# Interface edits in a nanobody against a Dioscorea Bet v I family protein

The starting design is a nanobody (VHH) of 124 residues that has no reliably modelled position on its target, a Bet v I/Major latex protein domain-containing protein from Dioscorea.

Target sequence: MVVGGFSEELKSSVSPARLWKAAVSHVHIMLPKISPQFVASMEIVQGDGGVGTIKVITFTHAIKELSVLKIHVDEVDEEKFHYKYSVVEGGNPNYESSSYKYKFEPSEDGGCLCKVSGEYKTIGDYEPTEQEKVLGKEGFLNTFMAIDAYLQANPNECA

Starting design: QVQLVESGGGLVQAGGSLTLSCVASGRTSSIKMMGWFRQAPGKEREFVAAIALGYDYTNYADSVKGRFTISRDDAKNTVYLQMNSLKPEETAVYYCAATDLYFSGYNREGYAYWGQGTQVTVSS

The predicted pose of the binder on its target:
Amino acid sequence: MVVGGFSEELKSSVSPARLWKAAVSHVHIMLPKISPQFVASMEIVQGDGGVGTIKVITFTHAIKELSVLKIHVDEVDEEKFHYKYSVVEGGNPNYESSSYKYKFEPSEDGGCLCKVSGEYKTIGDYEPTEQEKVLGKEGFLNTFMAIDAYLQANPNECA
Amino acid sequence: QVQLVESGGGLVQAGGSLTLSCVASGRTSSIKMMGWFRQAPGKEREFVAAIALGYDYTNYADSVKGRFTISRDDAKNTVYLQMNSLKPEETAVYYCAATDLYFSGYNREGYAYWGQGTQVTVSS
Repeated sequence: MVVGGFSEELKSSVSPARLWKAAVSHVHIMLPKISPQFVASMEIVQGDGGVGTIKVITFTHAIKELSVLKIHVDEVDEEKFHYKYSVVEGGNPNYESSSYKYKFEPSEDGGCLCKVSGEYKTIGDYEPTEQEKVLGKEGFLNTFMAIDAYLQANPNECA
Repeated sequence: QVQLVESGGGLVQAGGSLTLSCVASGRTSSIKMMGWFRQAPGKEREFVAAIALGYDYTNYADSVKGRFTISRDDAKNTVYLQMNSLKPEETAVYYCAATDLYFSGYNREGYAYWGQGTQVTVSS
């Protein structure tokens, strides 16, 4: 079993509370609106947004090798803005597990220091290629950056 | 629309260095990502590097990590590719690309705008 992952810190002018609404509590509404070229729909199919919630992302044909991603909410801390989810369907078939985290902290400028990370465990001793690692990391980071850019352009949304 | 113009290509000996530049003009305020691709004769256009504008986030093809650096100058609407320790197999036409969407930067299908390319020749 090979364990790996990534961690990144991104600065945003958007407050932690607005990012939390858009990326976590209202993501199923926001993501198809923000990224309609890549995301056809997102639905909560079980739960109310707390731990144990199942969310399903349906992608457009612009995402060639993935049509559906199903996630399970592992951790939600609305006071500290900590969020973790695991991929339960549609992830890399060579992974036994994979998960992603957001951690939003206030910055000195009124915005947010966004700590984002991912972790994977492989099936057996499979060694992921660098392209496989980049694909997962970029997919996650680019989704976050799209949400953040949208909120900057639409200051009244998720206020 | 967006126009992209590359420069800085040329002939260099193996182990040498070059800096490529890409100047963007037109509706540049909408650009979210820029990248560099290359195409050797008889091969597919392949990813080299990308940068997410507005963030400190860059990504590189495995074959160039540690040797190439993508960077930007927002005041000049310019993205650079610093190429060090060049190898003969890196002889190719290098293309600048841009898009107004955030997506996986290695995926050439996500880029809406392309430059005409600049030739890089690495002699042995």

All structures and changes in binding described here come from computation, not experiment. Residues are numbered sequentially along each chain rather than by an antibody scheme. Each mutant is made from, and compared with, the best design so far, called the current lead.

## L101F

Predicted affinity for L101F is greatly improved. With leucine at this CDR3 position the binder has no settled pose, whereas phenylalanine rests against target loop residues Q37 and F38. The broad aromatic ring plausibly supplies an anchor beside F38 that leucine provides less well. The mutant becomes the current lead.

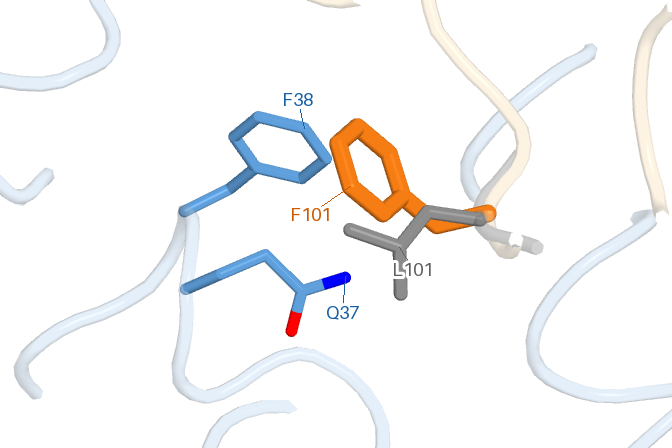
L101F beside target Q37 and F38, with the old side chain in gray, the new one in orange and target residues in blue. Only one of the repeated predictions is pictured each time, with dashes for its possible hydrogen bonds; the text goes by what most predictions agree on, which may be fewer bonds.

## Y102D

Much weaker binding is computed for Y102D. In the current lead, this CDR3 tyrosine lies across N142, M145 and A146 of a target helix; with aspartate, the binder can no longer be placed reliably. A short, charged side chain is probably a poor cover for this largely nonpolar patch. Y102 stays.

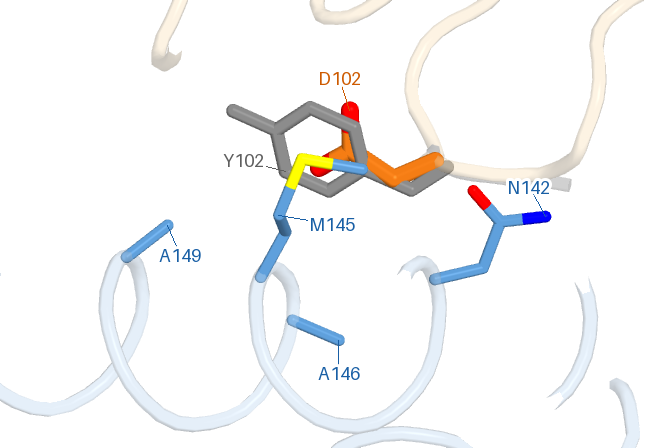
Y102D laid onto the earlier design's pose, with target N142, M145, A146 and A149.

## G105A

For G105A, the prediction is that binding goes up. The CDR3 backbone here hydrogen-bonds to target E138 both before and after the edit. Elsewhere, binder Y57 gains contact with target M145, while binder N59 loses its hydrogen bond to E138. The unchanged local contact does not explain the gain, though alanine may restrict the loop to a useful shape. The edit is carried forward.

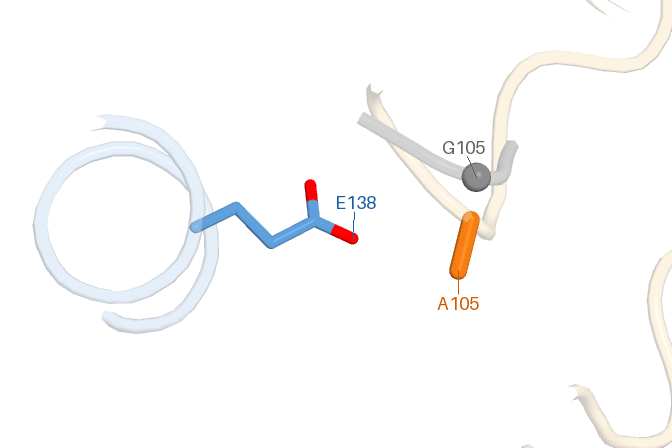
G105A with target E138.

## F103I

With F103I, the modelled binder appears to hold the target more tightly. Either residue at this CDR3 position touches target F38 and makes a backbone hydrogen bond to target N142, while binder Y106 loses contact with target V134 in the mutant. The branched isoleucine may fit the space or support the backbone better, but the contacts offer no clear reason. I103 joins the current lead.

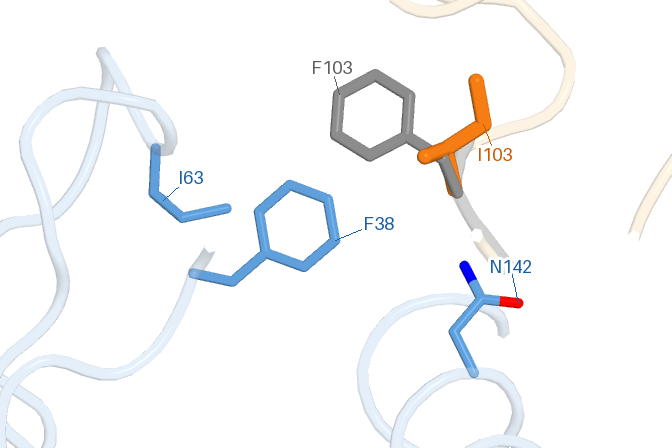
F103I with target F38, I63 and N142.

## E109Q

The predicted interface of E109Q is likely far worse than that of the current lead. Glutamate at this CDR3 position forms a salt bridge with target K64, whereas glutamine finds no lasting partner. Because the side chains are similar in size, the lost negative charge is the probable cause. E109 is retained.

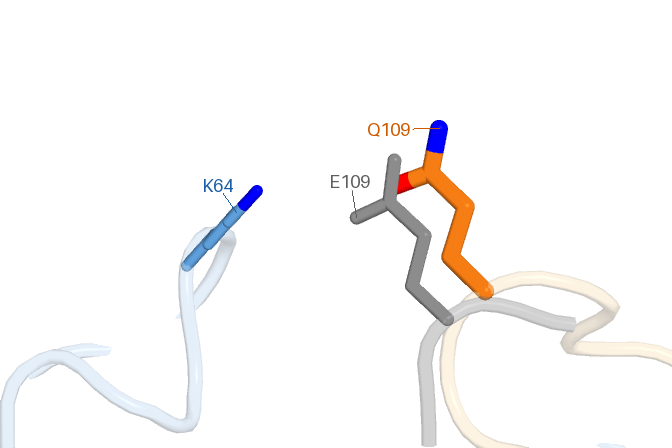
E109Q with target K64.

## F101G

The expected consequence of F101G for complex formation is a large loss. Glycine removes the CDR3 ring that meets target Q37 and F38, and the binder's placement becomes uncertain. This supports an anchoring role for the ring, although added backbone flexibility could also contribute. The current lead keeps F101.

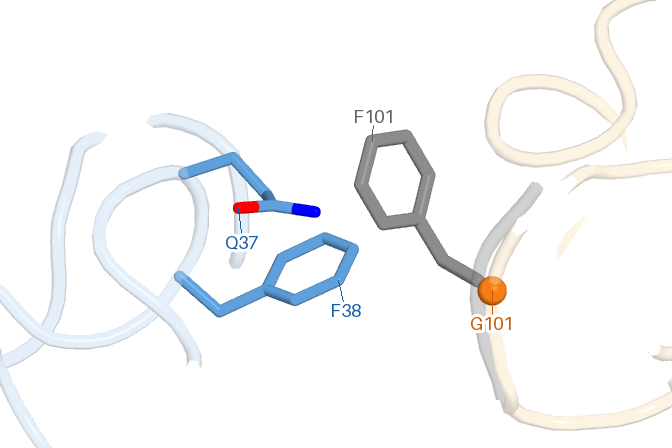
F101G with target Q37 and F38.

## Y57M

Predicted affinity for Y57M is severely compromised. This CDR2 tyrosine spans target strand residue E8 and helix residues K137, L141 and M145. Methionine reaches only the strand, at E8 and L10, although binder Y106 regains target V134. A flexible nonpolar chain seems unable to bridge strand and helix as the ring does, and the edit is dropped.

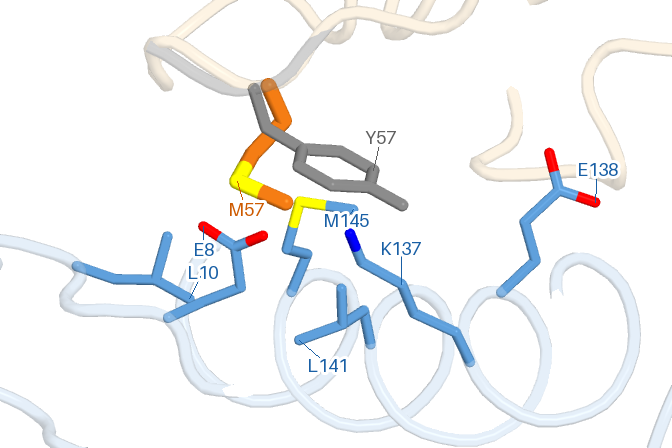
Y57M with target E8, L10, K137, E138, L141 and M145.

## Y57S

Computation gives much weaker binding for Y57S. In place of the tyrosine's broad contact, serine only grazes target L141, and binder Y55 loses target L10. Binder K65 gains a salt bridge to target E130, and binder Y106 meets target Q131 and V134, but these apparently cannot replace the missing ring. Y57 remains.

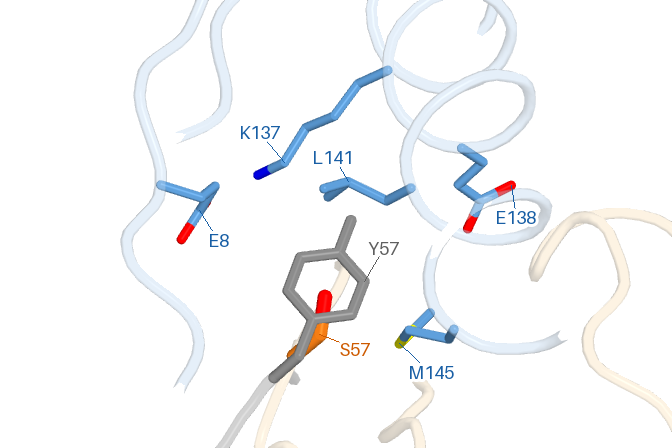
Y57S with target E8, K137, E138, L141 and M145.

## Y55T

The prediction for Y55T is that binding falls sharply. This CDR2 tyrosine sits against target L10, M145 and D148, hydrogen-bonding to D148 and to the M145 backbone. Threonine touches only D148 and A149, and the pose shifts. Binder D56 gains hydrogen bonds to target S13 and Q152, but binder A52 leaves target M145, and binder Y57 leaves target K137 and L141. Threonine is probably too short to keep CDR2 seated, and the current lead is unchanged.

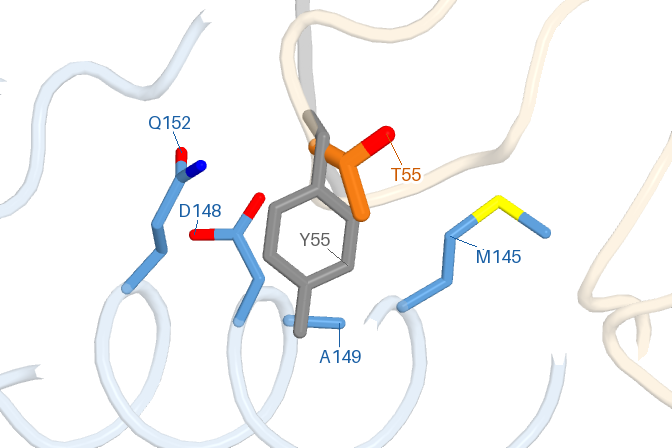
Y55T, with the old binder laid onto the new pose, beside target M145, D148, A149 and Q152.

## S104T

With S104T, the binder is predicted to grip the target more tightly. Serine at this CDR3 position hydrogen-bonds to target E138; threonine gives up that bond and lightly brushes target V134, L135, E138 and N142. Binder Y57 now leans on E138 and hydrogen-bonds to it, while losing target M145. The benefit may come from this rearrangement or from an extra methyl group near nonpolar helix residues. The edit is kept.

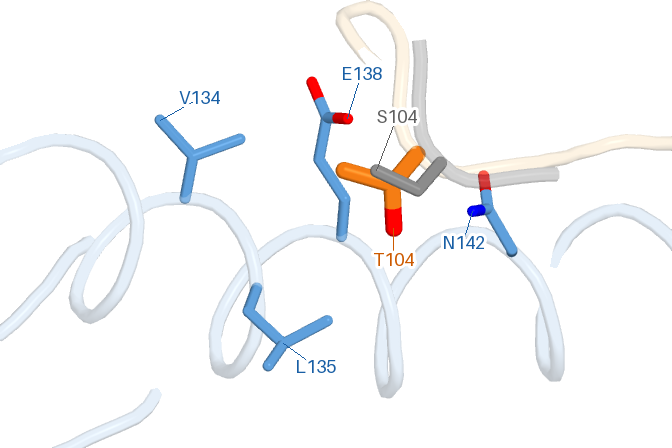
S104T with target V134, L135, E138 and N142.

## F101L

The modelled interface of F101L is likely worse than that of the current lead. Restoring the original CDR3 leucine preserves contact with target F38 but loses Q37, suggesting that the ring covers this loop more fully. Leucine is now compatible with a defined pose, perhaps because the intervening edits help to hold the binder. F101 nevertheless stays.

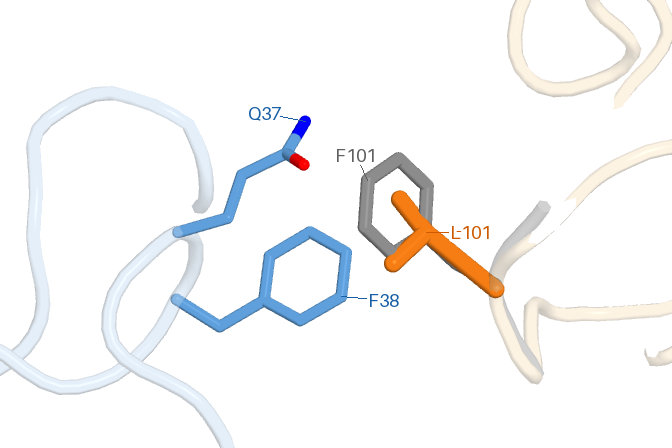
F101L with target Q37 and F38.

## Y106F

For Y106F, the computed effect on complex formation is a gain. The CDR3 tyrosine lies against target Q131 and V134 and hydrogen-bonds to the Q131 backbone. Phenylalanine loses that bond but still touches both residues and adds target L135, against which binder T104 also settles. Without its hydroxyl, the ring may fit this nonpolar stretch of helix more closely. The mutant becomes the current lead.

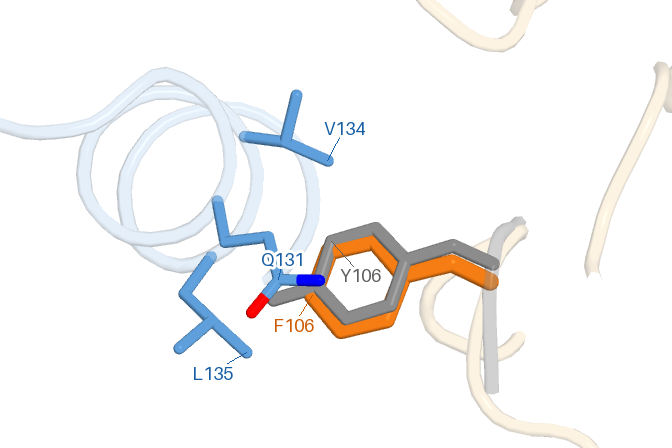
Y106F with target Q131, V134 and L135.

## I103T

Predicted affinity for I103T is badly compromised. In the current lead, the only steady contact of this CDR3 isoleucine is its backbone hydrogen bond to target N142, yet threonine leaves the binder without a dependable pose. Threonine could make the same bond, so that contact does not explain the loss. Since phenylalanine also supported a pose, nonpolar bulk may be what matters. I103 is retained.

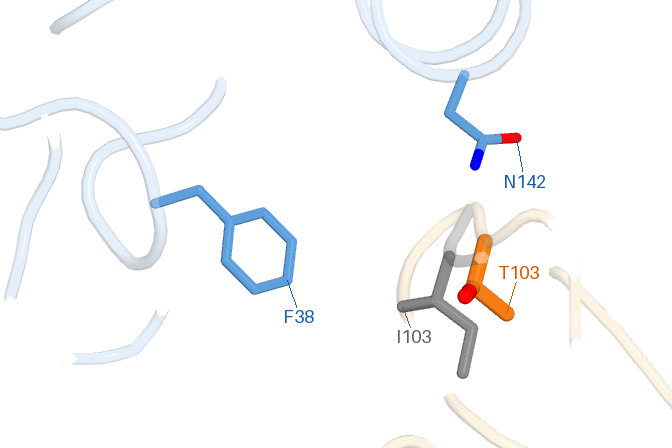
I103T laid onto the earlier design's pose, with target F38 and N142.

## G54S

Far weaker binding is computed for G54S. This CDR2 glycine makes no persistent contact with the target, but with serine no well-defined complex emerges. The cause is presumably indirect: glycine permits backbone angles that other residues disfavor, and the loop may need these to present binder Y55 and Y57. The edit is discarded.

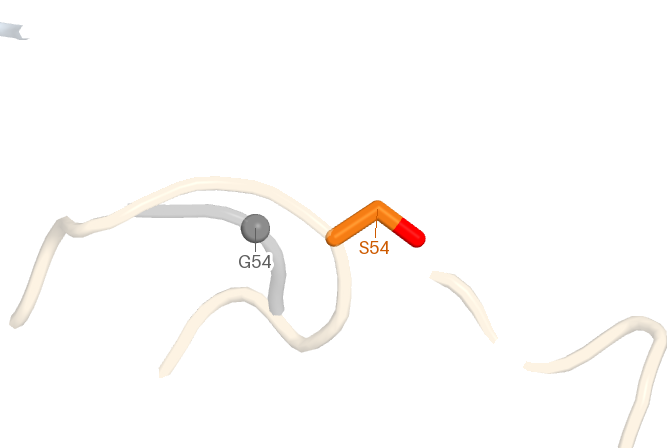
G54S, with no target residue close enough to be drawn.

## Y55F

For Y55F, predicted binding is down by a wide margin. Removing the hydroxyl from this CDR2 ring eliminates the hydrogen bonds to target D148 and the M145 backbone. The binder adopts a different pose, with phenylalanine against target E138, L141, N142 and M145. Together with Y55T, this suggests that the position needs both the ring's reach and the hydroxyl at its tip. Y55 stays.

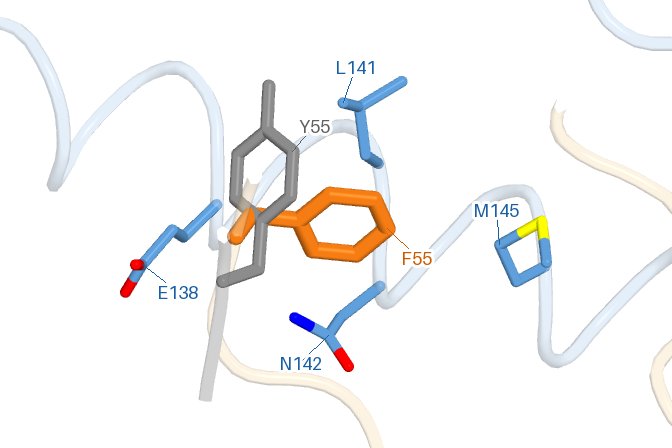
Y55F, with the old binder laid onto the new pose, beside target E138, L141, N142 and M145.

## L101F + F103I + S104T + G105A + Y106F

The best design overall combines these CDR3 edits. It has a confidently modelled interface and is predicted to bind far better than the starting design.

Final design: QVQLVESGGGLVQAGGSLTLSCVASGRTSSIKMMGWFRQAPGKEREFVAAIALGYDYTNYADSVKGRFTISRDDAKNTVYLQMNSLKPEETAVYYCAATDFYITAFNREGYAYWGQGTQVTVSS

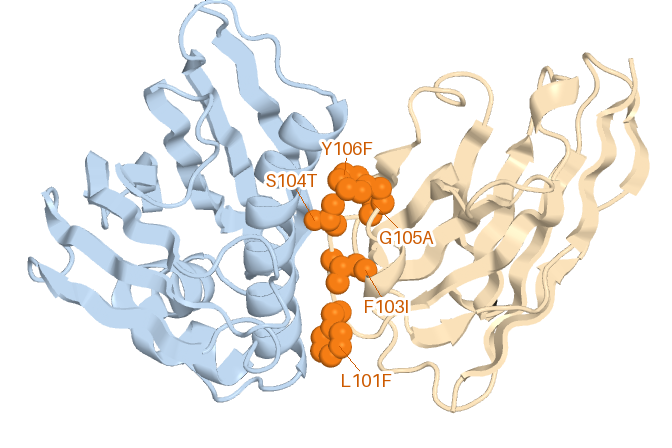
The whole final complex, with the target in pale blue, the binder in pale orange and side chains that differ from the start as orange spheres.

## What the target wants from a binder

The predictions favor a binder that covers the target's helical surface from E130 to Q152, together with the neighboring strand at E8 and L10 and the loop at Q37 and F38.

In CDR3, they favor aromatic rings: F101 against that target loop, Y102 over target N142, M145 and A146, and F106 against target Q131, V134 and L135. Between these, nonpolar I103 and small A105 make backbone hydrogen bonds to target N142 and E138 respectively, while T104 meets target L135. Glutamate is preferred to glutamine at binder position 109, although its salt bridge to target K64 is not among the final design's steady contacts.

In CDR2, they favor glycine at 54 and tyrosines at 55 and 57. Binder Y55 hydrogen-bonds to target D148 and the M145 backbone, and binder Y57 spans strand and helix while sharing target E138 with binder N59.

The predictions argue against replacing the rings at binder positions 55, 57, 101 and 102, making 103 polar, neutralizing 109 or adding a side chain at 54. Tyrosine hydroxyls are best judged site by site, since removing one improves predicted binding at position 106 but greatly weakens it at 55.